# Varying a minibinder against a homeodomain-like domain-containing protein

The target is a homeodomain-like domain-containing protein.

Target sequence: MEADRILNEYDLSKETAARYIDAITRMNQSETAEEIGVSRQTVNRYKNVFAEMTAQERSLLIASLAQDQFLEQATE

Starting minibinder: MTIAEAWRRFLGAVIEVVEALDGRADRRRIERLLAEKRRELLKISPASIVDKFMRFVLFYAEHSLAEIEAEEANN

Here is the predicted structure of the unmutated complex.
């Protein structure tokens, strides 16, 4: 099950998902909205999207996002 | 260490956390597991990479724990 297919089903890009996760794990929803440049309603929508995912879908997505970040930095 | 070997270690950490939460591990056990995995990954990767990775794993863990806690509240 590919991460791009999962995100497309929920109308969410990999870039946006990664930015949301990075911010929401460090700050509250209002601060997250300002950090990533969206409305608070949009941040709440992202929260609900991840809550609707199965555990397998979330784990595959997280691994894919982390892999992209790992490979990008590892090429330095 | 090769990139493939490093990634396998990172993926292994995700799998362990996923399995622990599937087995209904409590918050204290998950926090200990996350700290252990962070220390292990720091041995093979710079902190900037490990900490970004751990944020993704933490995000998954928080959602799973919230579901478990909500079910406990309905008991």
């Amino acid at each position: 099950m590919e991460a791009d297919r999962i995100l497309n089903e929920y109308d969410l890009s990999k870039e946006t998902a990664a930015r949301y996760i990075d911010a929401i794990t460090r700050m509250n929803q209002s601060e997250t909205a300002e950090e990533i440049g969206v409305s608070r309603q949009t941040v709440n929508r992202y929260k609900n999207v991840f809550a609707e995912m199965t555990a397998q879908e979330r784990s595959l997505l997280i691994a894919s996002l982390a892999q992209d970040q790992f490979l990008e930095q590892a090429t330095e | 260490m090769t990139i493939a070997e490093a990634w396998r270690r990172f993926l292994g950490a995700v799998i362990e956390v996923v399995e622990a939460l599937d087995g209904r591990a409590d918050r204290r056990r998950i926090e200990r597991l996350l700290a252990e995995k962070r220390r292990e990954l720091l041995k093979i990767s710079p902190a900037s990479i490990v900490d970004k990775f751990m944020r993704f794993v933490l995000f998954y863990a928080e959602h799973s724990l919230a579901e478990i806690e909500a079910e406990e509240a309905n008991n």

Every structure and outcome here comes from a computed prediction, and none has been measured experimentally.

## Glu67 to Asp

Changing Glu67 to Asp in the binder's third helix leaves predicted affinity about level with the starting design, our first reference. Aspartate keeps the negative charge on a side chain one carbon shorter. Neither design has a reliable placement on the target, so their contacts cannot be compared.

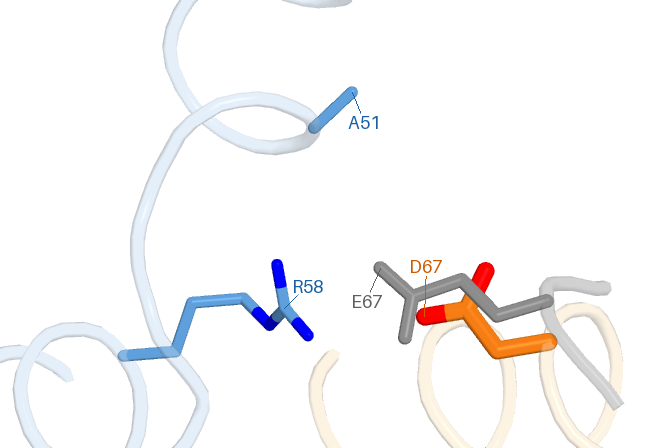
Binder Glu67 to Asp, with the old side chain in gray, the new one in orange, and target Ala51 and Arg58 in blue. In every panel, a dashed line is a polar contact in that particular model; the discussion ignores those that don't recur across predictions.

## Phe59 to Trp

With Phe59 to Trp, also in the third helix, the modelled interaction gets weaker. Tryptophan is still aromatic, but bulkier. Its extra ring may be hard to accommodate, although the binding geometry is too uncertain to show a clash.

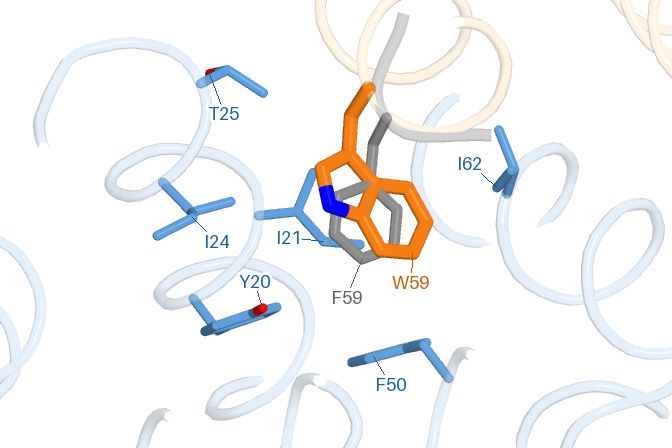
Phe59 to Trp, with target Tyr20, Ile21, Ile24, Thr25, Phe50 and Ile62.

## Phe56 to Asp

The candidate carrying Phe56 to Asp is expected to be a weaker binder. One turn earlier on the same helix, a large hydrophobic ring gives way to a small charged group. Losing nonpolar surface is a plausible cause, with no dependable contacts to confirm it.

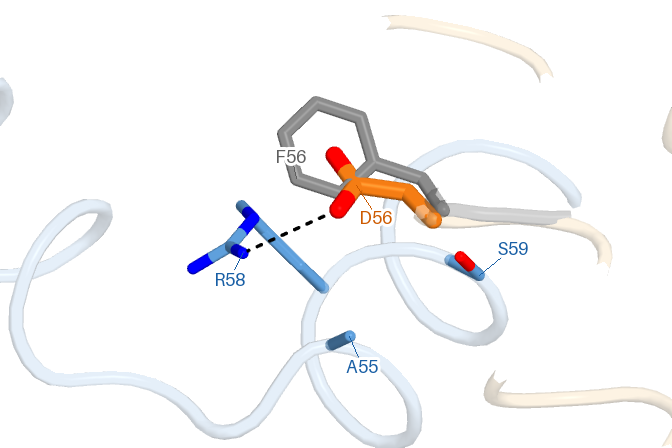
Phe56 to Asp, with the old binder laid onto the new pose and target Ala55, Arg58 and Ser59.

## Glu67 to Leu

Predicted affinity is lower for Glu67 to Leu. Since aspartate is tolerated at this binder position and uncharged leucine is not, the negative charge may matter more than the exact length.

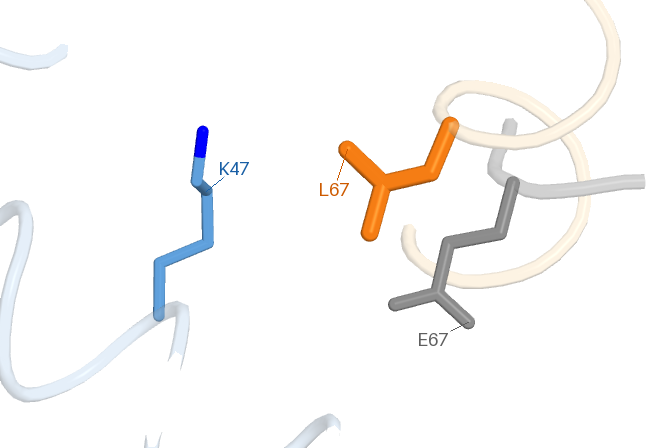
Glu67 to Leu, with target Lys47 and the old binder overlaid on the new pose.

## Phe10 to Met

In the binder's first helix, Phe10 to Met makes little difference to the modelled interaction. Flexible methionine preserves the hydrophobic character, which may be enough here, but the binder's placement remains unresolved.

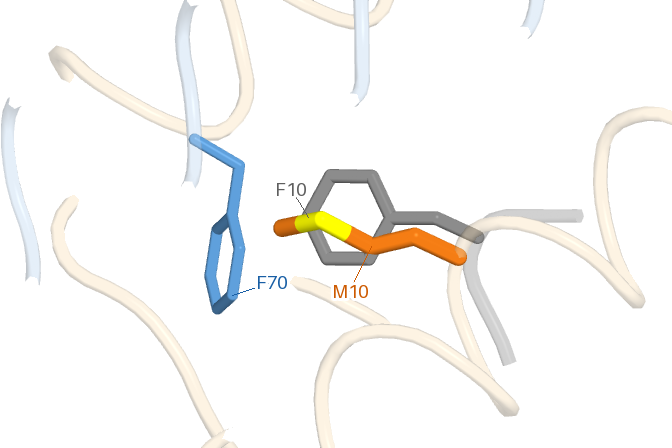
Phe10 to Met, shown with target Phe70.

## Phe56 to Pro

The modelled interaction gets weaker with Phe56 to Pro. Proline removes the aromatic ring and lacks the backbone NH needed for a helical hydrogen bond. Either lost packing or a distorted third helix could be responsible.

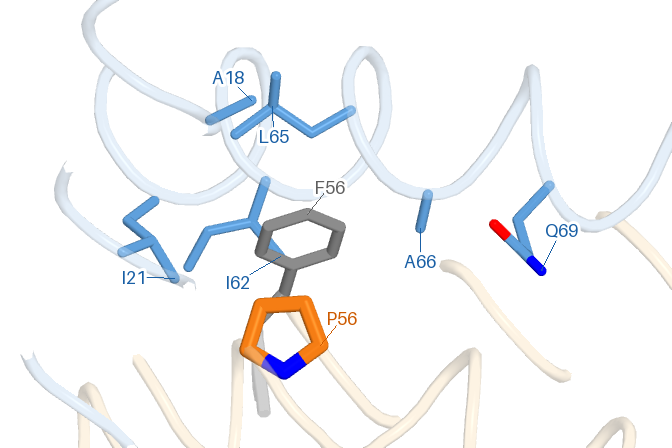
Phe56 to Pro, with target Ala18, Ile21, Ile62, Leu65, Ala66 and Gln69.

## Phe59 to Ile

Changing the binder's Phe59 to Ile lowers predicted affinity. Isoleucine is hydrophobic, but smaller and branched next to the backbone. Alongside the tryptophan result, this suggests that shape matters beyond hydrophobicity alone.

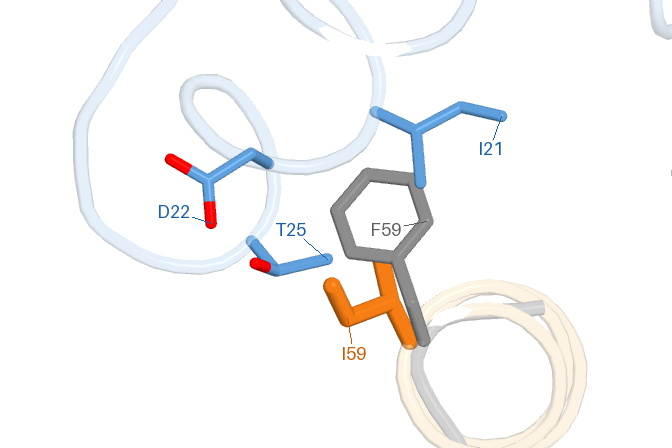
Phe59 to Ile, with target Ile21, Asp22 and Thr25 and the old binder overlaid on the new pose.

## Phe59 to Leu and Tyr60 to Met

Combining Phe59 to Leu with Tyr60 to Met is expected to give a weaker binder. The third helix loses two adjacent aromatic rings, and perhaps useful packing surface. The cost cannot be divided between the substitutions.

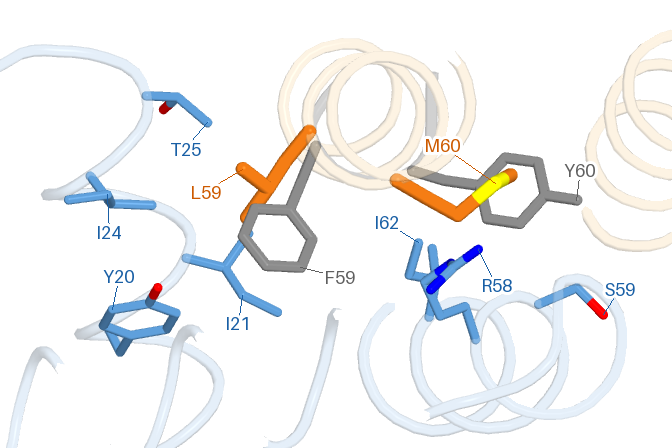
Phe59 to Leu and Tyr60 to Met, with target residues including Tyr20, Ile21, Arg58 and Ile62.

## Ala6 to Tyr

For Ala6 to Tyr, predicted affinity is lower. A large ring replaces a methyl group in the binder's first helix and might crowd its surroundings, though there is no trustworthy pose in which to check.

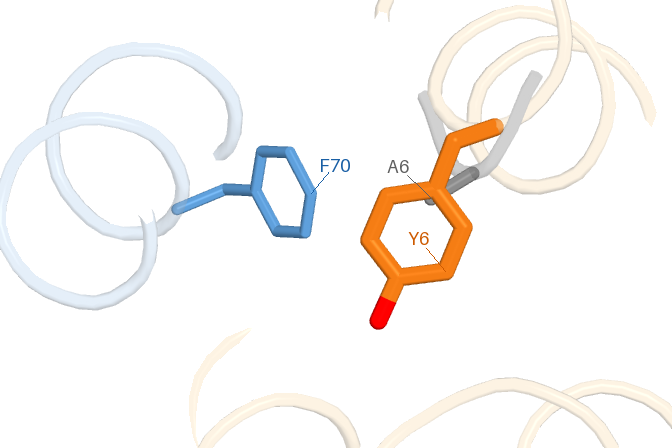
Ala6 to Tyr, shown with target Phe70.

## Lys52 to Ser and Phe56 to Asn

Together, Lys52 to Ser and Phe56 to Asn weaken the modelled interaction. Both put smaller polar residues on the third helix. The result resembles the other replacements of Phe56, but this candidate isolates neither substitution.

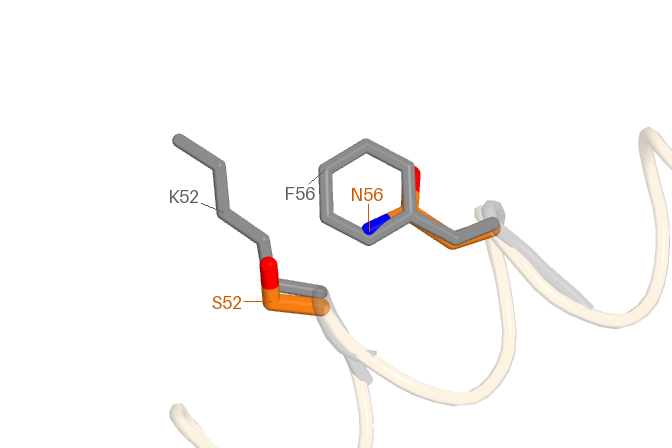
Lys52 to Ser and Phe56 to Asn, with the old binder laid onto the new pose and no target residue near enough to draw.

## Leu11 to Met

Leu11 to Met leaves predicted affinity essentially unchanged. The swap in the binder's first helix exchanges nonpolar side chains of similar size, which may be why it has little effect.

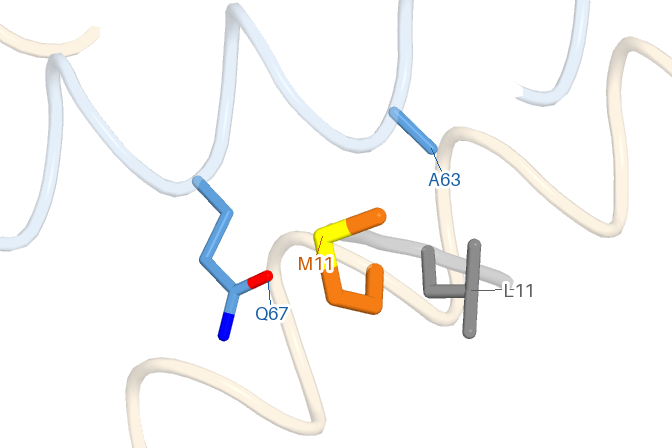
Leu11 to Met, with target Ala63 and Gln67.

## Ala6 to Ile and Ser45 to Phe

The candidate with Ala6 to Ile and Ser45 to Phe is expected to bind about as well as the reference. It adds hydrophobic bulk to the first helix and a loop without settling the binder's placement. The substitutions could each be neutral, or could offset one another.

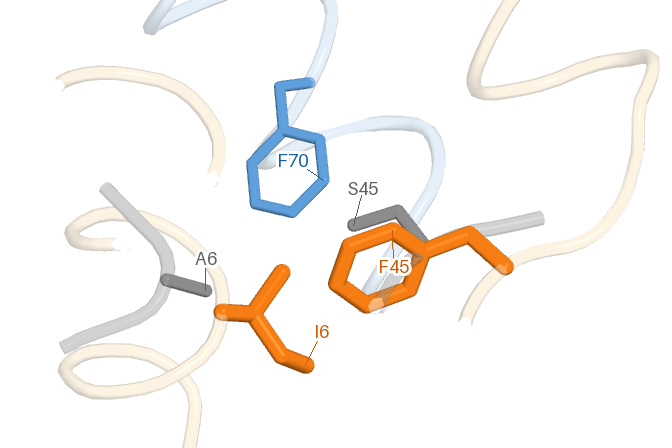
Ala6 to Ile and Ser45 to Phe, with target Phe70.

## Leu11 to Tyr

With Leu11 to Tyr, the modelled interaction gets weaker, and the starting design remains the reference. Tyrosine may be too bulky for a binder position that accepts methionine, but no reliable contacts support an explanation.

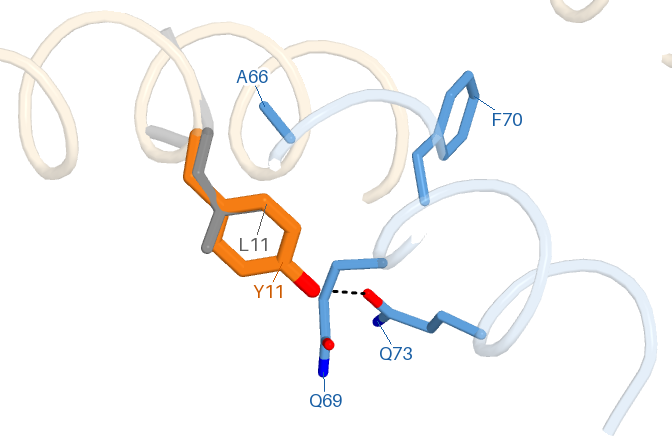
Leu11 to Tyr, with the old binder overlaid on the new pose and target Ala66, Gln69, Phe70 and Gln73.

## Ala6 to Thr and Leu11 to His

Pairing Ala6 to Thr with Leu11 to His is expected to give a much stronger binder. The complex now has a well-defined geometry, in which the binder's Thr6 rests against target Phe70. Threonine offers a little more surface than alanine, which may suit that ring.

The binder's His11 makes no consistent contact with the target, so the contacts do not explain any part it plays. Neither first-helix substitution is tested alone, and neither can take the credit. Both carry forward in the new reference.

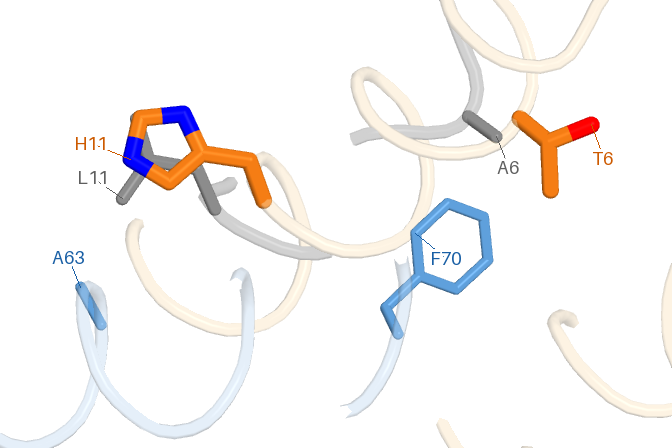
Ala6 to Thr and Leu11 to His, with target Ala63 and Phe70.

## His63 to Ile

Predicted affinity is much higher with His63 to Ile in the binder's third helix. Histidine lies against target Phe50 and Arg58, whereas isoleucine keeps only the Arg58 contact. Elsewhere, the binder's Lys52 gains a contact with target Gln69.

Nonpolar isoleucine may suit the hydrocarbon stretch of the arginine better than a polar ring does, or may let the helix sit differently. The contacts alone do not account for so large a gain. Ile63 joins Thr6 and His11 in the reference.

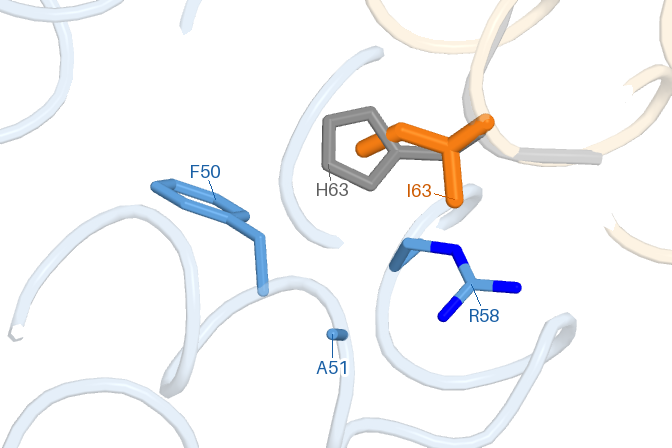
His63 to Ile, with target Phe50, Ala51 and Arg58.

## Lys52 to Ser

With Lys52 to Ser alone, the modelled interaction gets stronger. The binder's lysine leans on target Gln69, while serine instead forms a hydrogen bond with target Gln73. A short hydroxyl side chain can pair with glutamine's amide while giving up little flexibility, which may explain the gain.

Ser52 is kept. Its earlier pairing with Phe56 to Asn came on a different reference, so either that partner or the background could have masked its value.

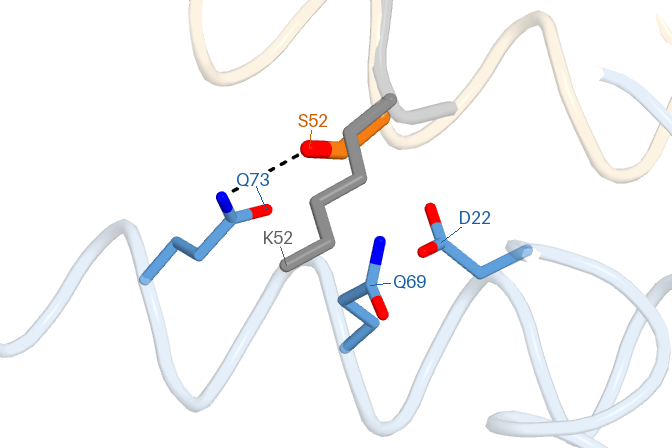
Lys52 to Ser, with target Asp22, Gln69 and Gln73.

## The resulting design

The best design overall combines Ala6 to Thr, Leu11 to His, Lys52 to Ser and His63 to Ile. It has a confidently modelled interface and is expected to be a far stronger binder than the start.

Final sequence: MTIAETWRRFHGAVIEVVEALDGRADRRRIERLLAEKRRELLKISPASIVDSFMRFVLFYAEISLAEIEAEEANN

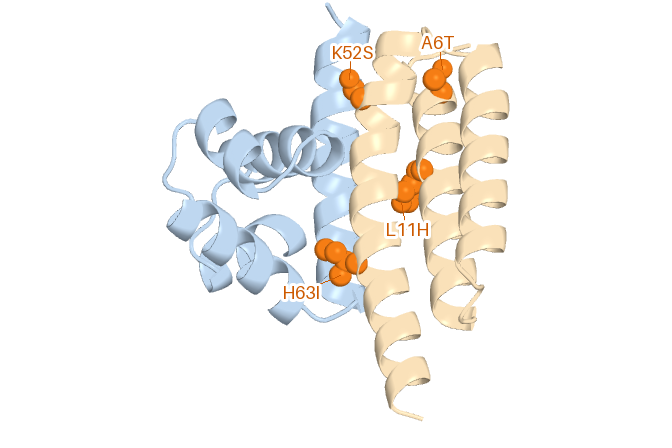
The whole final complex, with the target in pale blue, the binder in pale orange and the substituted side chains as orange spheres.

## What this target wants from a binder

The predictions favor an aromatic face on the binder's third helix, set against the target's helices. Binder Phe56 meets target Ala18, Ile21, Leu65, Ala66 and Gln69, while binder Phe59 nestles among target Tyr20, Ile21, Ile24, Thr25, Phe50 and Ile62. These largely nonpolar surroundings probably explain the preference for phenylalanine. Next door, binder Tyr60 covers target Arg58, Ser59 and Ile62.

From the first helix, binder Ile3, Thr6, Trp7 and Phe10 gather around target Phe70, joined by Ile49 from the third. Compact Thr6 is favored together with His11.

Around this core, the predictions favor a small hydrogen-bonding residue at binder position 52 for target Gln73, and nonpolar isoleucine at 63 for target Arg58. An acid suits position 67, where glutamate forms a salt bridge with that same arginine. Binder Arg55 forms another with target Asp22, although it also lies near the like-charged target Arg26.

On the starting background, the predictions argue against polar residues or proline at binder position 56, larger or branched replacements at 59, tyrosine at 6 or 11, and trading the acid at 67 for leucine.